# Substitutions in a minibinder against a Rubrobacter FMN-binding protein

The target was a pyridoxamine 5'-phosphate oxidase-related, FMN-binding protein from Rubrobacter.

Target sequence: MRASAQGLVDLTRSTIEGTRYCFLATVGEAGAPHLRIMQPFAAEEDLTIRFGTSRGSREVRDIRENPGVVLGFLDPVEMAYAALYGPASLEEDARSRGRYWRDEWAEIWPEGPESGDYVLVRFVPERIELMNLTREIAPEPYGLRPAVLVRTEDGSWELTEG

Starting minibinder sequence: SGKKKMMLAFMQQIAQVMFQAAQDDYNYKKDDDDDDDEGKFQAAAQALMDFEEAAAEVMKDDDADEKELREKFENFEDAAVDVDAH

Computed backbone of the complex, before any changes:
């Protein structure tokens, strides 16, 4: 089924909302890729995504050196994925950390959102690659190219061939 | 059915990648002399085995209860994230 750019943005959001966790890929020393699982907050209207982590974590070290990251959302029930590419930055101010806090994280950070070890990562997507076999975004034969969206300077998304 | 088999294969692949990510994070941190990290990694390994066992049962039996499979998958996801949370 062919889809418009806005329809693919909507499908990307559905994939993000349909998953509990995502993968975060970062670039380490000598260009080595690193991967771990993150618990993101709901994507904002512009698909900005935030997640919390520890100041001493490998992802924080990587992001300080190389802000380009990938977030991967995989939905096995829909047989779908969305890979979001863009820069990440750290938000360490008390307001951001207090606004983006989960009460169960007191098990990790007993001092709460004001813990010196708690930092927030803000991710702004610039490119999205997605496939959804249930909705035929990646049609036959199975040597497949994802649909690709690229963010324009005015903040909208354009469908591209990559 | 064919869709069930594809879904199971996809879930198993996701679980394997998540476990590898948890293992990499555990290996990164294990020199911190924190006994709790090893326990969390072992819990994730056990949760993975429980999920794989449930997946095998669903693969063999078209009438198998997929609720247990989904619960085991979610238990594994939680355990894998817990390794990474520290």
């Amino acid at each position: 089924m062919r889809a418009s750019a806005q329809g693919l943005v909507d499908l990307t959001r559905s994939t993000i909302e349909g998953t509990r966790y995502c993968f975060l890929a970062t670039v380490g020393e000598a260009g080595a890729p690193h991967l771990r699982i993150m618990q993101p907050f709901a994507a904002e209207e512009d698909l900005t995504i935030r997640f919390g982590t520890s100041r001493g974590s490998r992802e924080v070290r990587d992001i300080r050196e190389n802000p380009g990251v990938v977030l991967g959302f995989l939905d096995p029930v829909e047989m779908a994925y969305a890979a979001l590419y863009g820069p990440a930055s750290l938000e360490e101010d008390a307001r951001s950390r207090g606004r983006y806090w989960r009460d169960e994280w007191a098990e990790i950070w007993p001092e709460g959102p004001e813990s010196g070890d708690y930092v927030l990562v803000r991710f702004v997507p610039e490119r999205i690659e997605l496939m959804n076999l249930t909705r035929e975004i990646a049609p036959e034969p199975y040597g497949l190219r994802p649909a690709v969206l690229v963010r324009t300077e005015d903040g909208s998304w354009e469908l591209t061939e990559g | 059915s064919g869709k069930k088999k594809m879904m199971l294969a996809f879930m198993q692949q996701i679980a394997q990648v998540m476990f590898q990510a948890a293992q990499d994070d555990y290996n990164y941190k294990k020199d911190d002399d924190d006994d709790d990290d090893e326990g969390k990694f072992q819990a994730a390994a056990q949760a993975l085995m429980d999920f794989e066992e449930a997946a095998a049962e669903v693969m063999k039996d078209d009438d198998a209860d997929e609720k247990e499979l989904r619960e085991k998958f979610e238990n594994f996801e939680d355990a894998a994230v817990d390794v990474d949370a520290h």

All structures were predicted, and every change in binding reflects a computed assessment of the variant's interface rather than a measurement.

## 1. E74N

The starting design served as the template, the best design so far. Glu74, in binder helix 3, lay against target Arg20 and formed a salt bridge with it. Against the target, the E74N variant was predicted to perform on par with the template and was not kept. Asn74 lost the salt bridge but still touched Arg20, now with a backbone hydrogen bond. The charge pair appeared dispensable, perhaps because binder Glu77 and Asp78 also paired with that arginine.

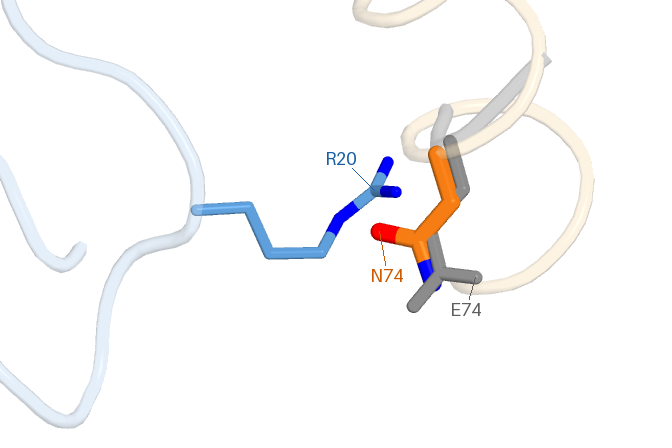
E74N beside target Arg20, with the old side chain in gray, the new one in orange and target residues in blue. Here and below, any dashes link polar atoms that lie close in one sampled model; the text counts only contacts that most of the models share.

## 2. I14M

Ile14, in binder helix 1, rested on target Leu74 and Pro76. Predicted binding strength for the I14M variant seemed level with the template, which was retained. Met14 kept Leu74 but exchanged Pro76 for target Phe23, probably trading one hydrophobic contact for another of similar value.

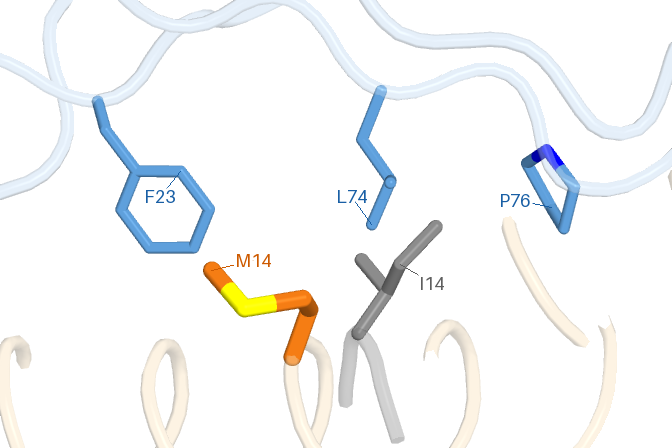
I14M with target Phe23, Leu74 and Pro76.

## 3. E74P

Binder Glu74, the helix 3 residue paired with target Arg20, was next replaced by proline. With E74P, the binder was expected to bind far worse, and the substitution was discarded. No reliable bound arrangement emerged. Since asparagine had been tolerated, the lost charge was an unlikely cause. More plausibly, proline, which lacks an amide hydrogen and constrains the backbone, distorted the helix.

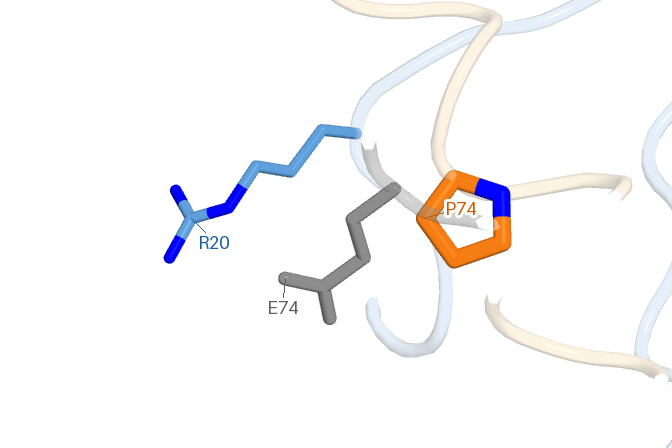
E74P near target Arg20.

## 4. E74R

This substitution reversed the charge of binder Glu74, opposite target Arg20. The E74R variant performed about as well as the template in the prediction and was not adopted. Arg74 brought a like charge close to Arg20, yet stayed in contact and formed a backbone hydrogen bond. An intact helix thus seemed to matter more here than charge.

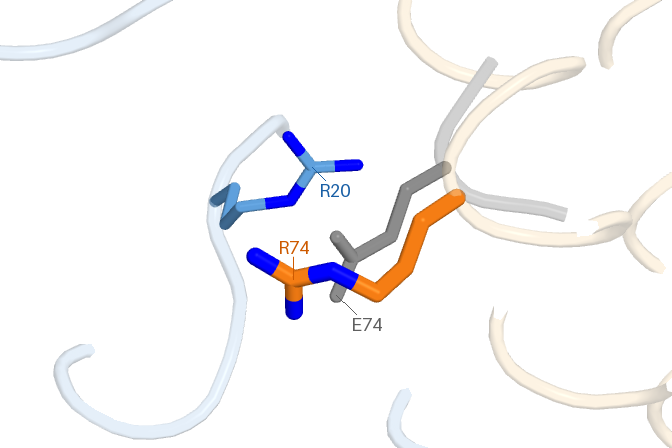
E74R and target Arg20.

## 5. M6Q

Met6, near the start of binder helix 1, touched target Met79. Computed binding strength for the M6Q variant was similar to that of the template, which stayed in place. Gln6 preserved the contact, and binder Phe10 additionally reached target Leu74. A flexible side chain of similar length apparently sufficed, even with a polar tip.

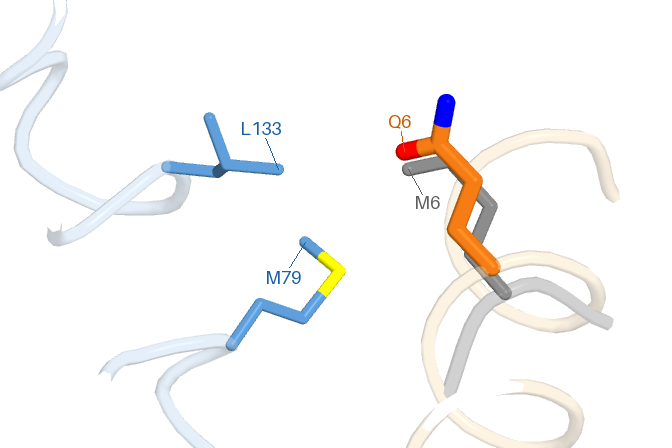
M6Q with target Met79 and Leu133.

## 6. E77L

Glu77, in binder helix 3, formed a salt bridge with target Arg20 and lay alongside target Tyr21. With E77L, the binder was predicted to bind worse, so glutamate was kept. The complex could not be modelled with confidence, leaving the contacts of Leu77 unknown. Leucine cannot pair with arginine, which suggested that this salt bridge mattered more than the one from binder Glu74.

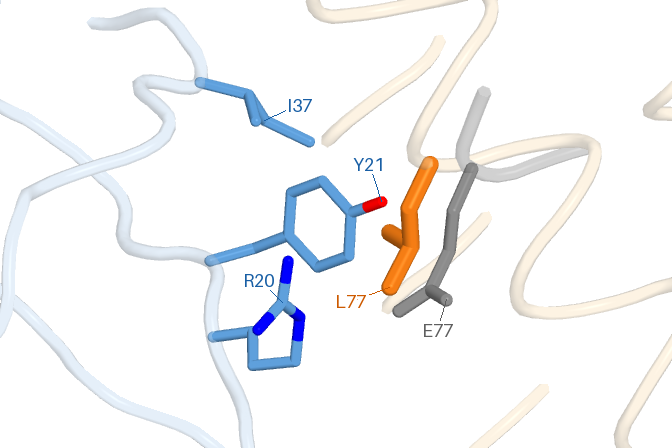
E77L among target Arg20, Tyr21 and Ile37.

## 7. D25E

Asp25, in binder helix 1, sat near the like charge of target Glu59. Against the target, the D25E variant was predicted to outperform the template, and it became the new template. Glu25 remained near Glu59, but now touched target Arg36 and formed a salt bridge with target Arg58. The extra methylene probably brought the carboxylate within reach of Arg58. Elsewhere, binder Glu74 exchanged its salt bridge to target Arg20 for a backbone hydrogen bond.

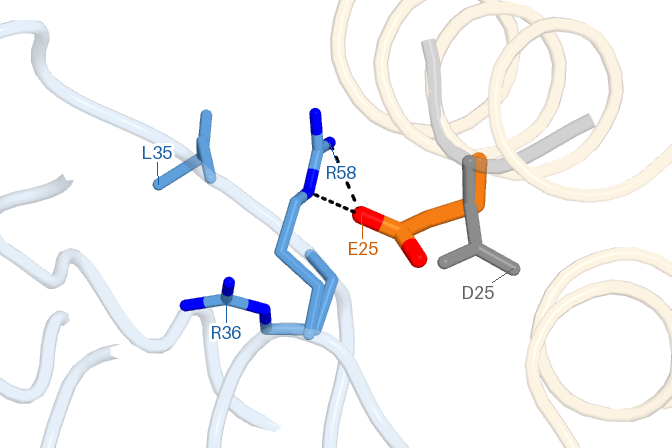
D25E with target Leu35, Arg36 and Arg58.

## 8. I14L

Binder Ile14, which contacted target Leu74 and Pro76, was changed to its isomer leucine. Modelled binding strength for the I14L variant seemed level with the D25E template, which was retained. Leu14 kept both contacts and added target Phe23. As with methionine, reaching Phe23 brought no clear benefit, suggesting that this patch accepted medium-sized hydrophobic residues interchangeably.

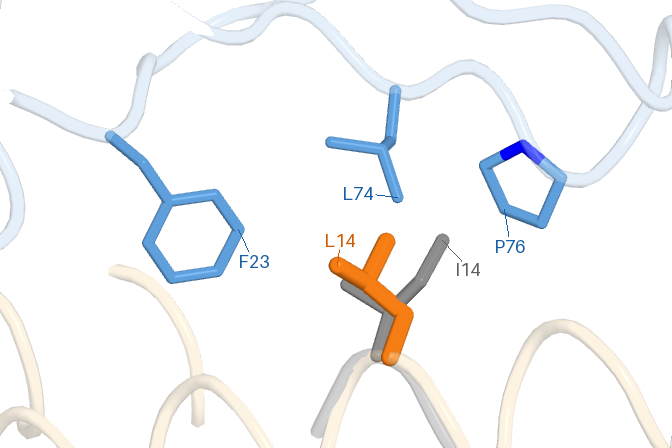
I14L facing target Phe23, Leu74 and Pro76.

## 9. A85I

Ala85, in the binder's C-terminal loop, only grazed target Ile108. With A85I, the binder was expected to bind about equally well, and the substitution was not carried forward. Ile85 made fuller contact with Ile108, and binder Val81 reached target Met38. The added contact may have counted for little at a potentially mobile chain end.

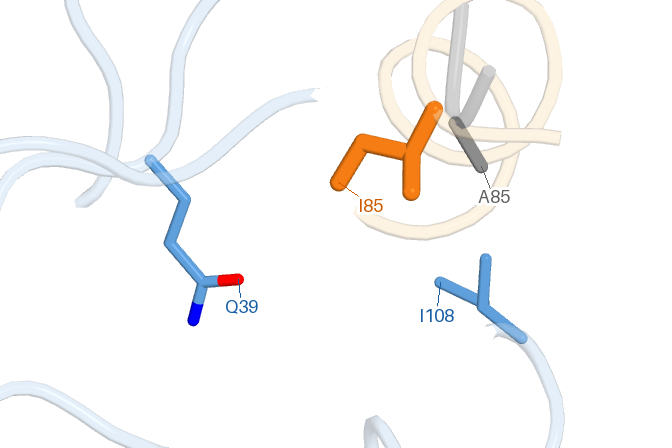
A85I with target Gln39 and Ile108.

## 10. D84I

Asp84, late in binder helix 3, lay against target Arg36 and near the like charge of target Glu59. The D84I variant was predicted to perform far worse than the template and was discarded. No dependable binding mode was found. A branched hydrophobic side chain may have fitted these charged surroundings poorly, outweighing any relief of repulsion, although the known contacts did not explain the size of the loss.

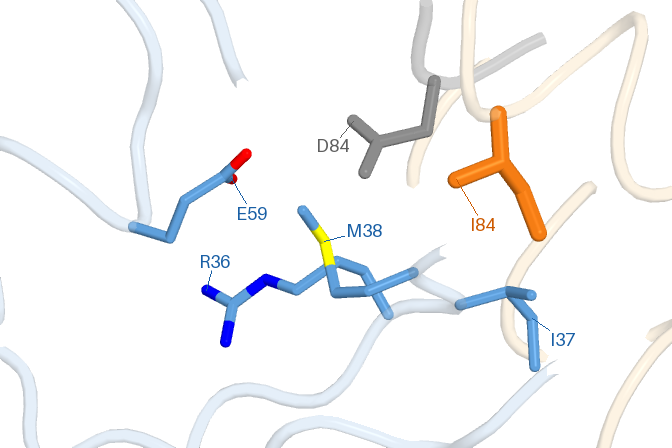
D84I near target Arg36, Ile37, Met38 and Glu59.

## 11. M6W

Binder Met6, adjoining target Met79, was replaced by tryptophan. Predicted binding strength for the M6W variant was lower than for the template, so methionine stayed. Trp6 still touched Met79, and the contacts did not account for the decline. Given that glutamine had been tolerated, the bulk or rigidity of the indole ring was a possible cause.

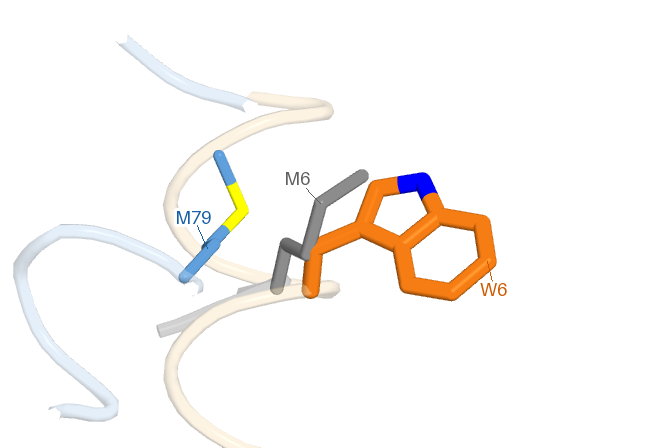
M6W beside target Met79.

## 12. M11N

Met11, in binder helix 1, rested on target Pro76. With M11N, the binder was expected to bind worse, and the template was unchanged. Asn11 still touched Pro76, while binder Phe10 reached target Ala80 and binder Asp84 formed a hydrogen bond to the backbone of target Ile37. These additions evidently did not compensate. Short, polar asparagine probably covered the proline ring less well, and it also favors helices less than methionine does.

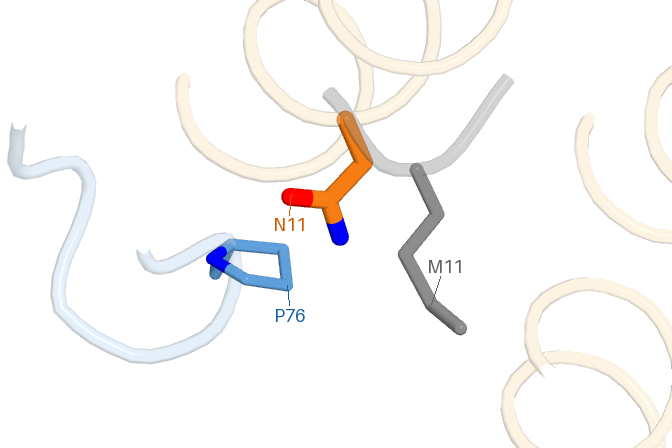
M11N beside target Pro76.

## 13. V81F

Val81, in binder helix 3, contacted target Tyr21 and Ile37. Against the target, the V81F variant was predicted to perform far better than the template and replaced it, carrying D25E along. Phe81 kept both contacts and extended to target Met38 and Gln39. The aromatic ring likely filled space that valine had left open, burying more surface along the target strand and adjoining loop.

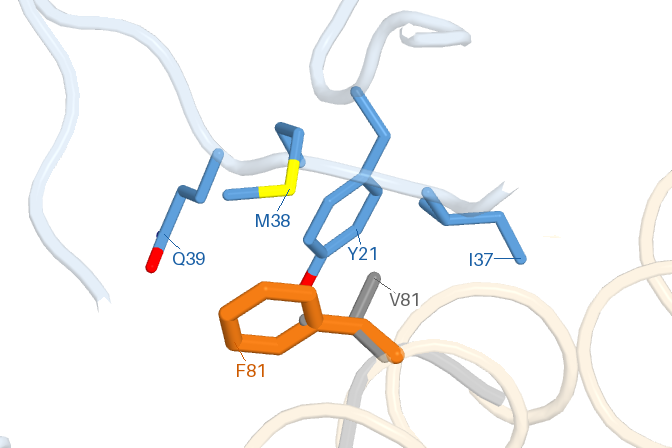
V81F with target Tyr21, Ile37, Met38 and Gln39.

## 14. E74N

E74N was tested again in the D25E/V81F template, where binder Glu74 touched target Arg20 and shared a backbone hydrogen bond with it. Computed binding strength for this variant seemed level with the template, so glutamate remained. Asn74 kept those interactions and added further hydrogen bonding to Arg20. The result again suggested that this position did not need an acidic residue.

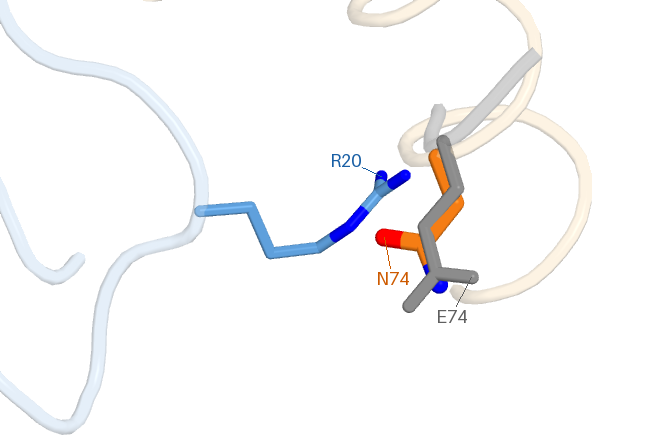
E74N and target Arg20 in the D25E/V81F background.

## 15. F10M

Phe10, in binder helix 1, lay against target Pro76 and Met79. With F10M, the binder was predicted to bind better, and the variant became the template. Met10 kept both contacts and also reached target Leu74 and Asp75. Its flexible chain probably followed this strand and loop more closely than the rigid ring had.

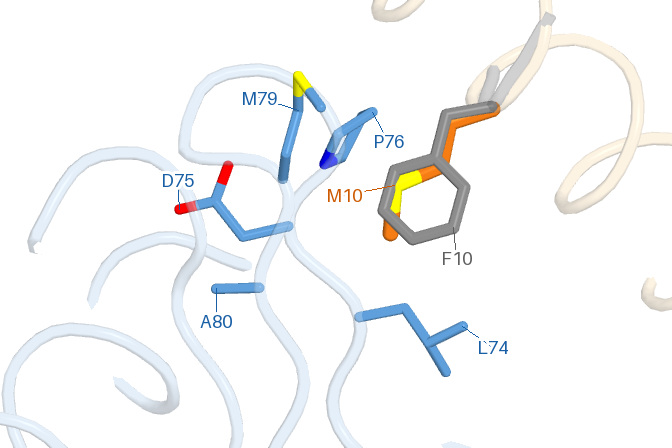
F10M with target Leu74, Asp75, Pro76, Met79 and Ala80.

## Final design and target preferences

The best design overall was D25E/V81F/F10M. Its interface was modelled with confidence, and it was predicted to bind far better than the starting design.

Final sequence: SGKKKMMLAMMQQIAQVMFQAAQDEYNYKKDDDDDDDEGKFQAAAQALMDFEEAAAEVMKDDDADEKELREKFENFEDAAFDVDAH

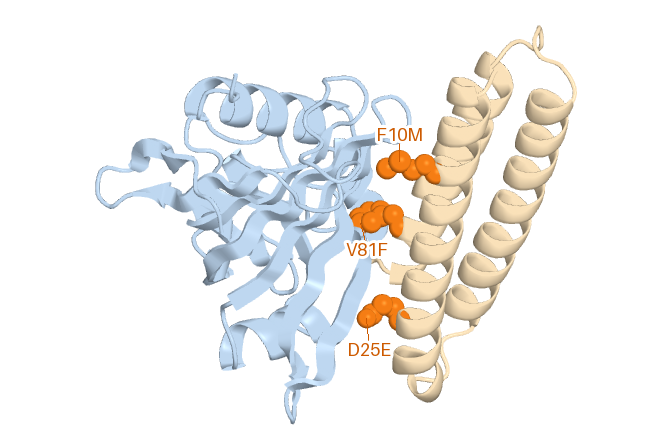
The final complex, with the target in pale blue, the binder in pale orange and side chains that differ from the start as orange spheres.

The predictions favored a hydrophobic face on binder helix 1 covering target Phe23, Leu74, Pro76 and Met79. Methionine suited binder positions 10 and 11, while position 14 accepted isoleucine, leucine or methionine, and position 6 methionine or glutamine. In helix 3, phenylalanine at position 81, spanning target Tyr21 and Ile37 through Gln39, gave the largest predicted gain.

Opposite the target's arginines, the predictions favored acidic binder residues: Glu25 to reach Arg58, Glu77 to pair with Arg20, and Asp84 beside Arg36. Binder Asp78 also paired with Arg20 but was never varied. Position 74 tolerated either charge or none, and isoleucine at 85 added no clear benefit. The predictions argued against proline at 74, leucine at 77, isoleucine at 84, tryptophan at 6 and asparagine at 11.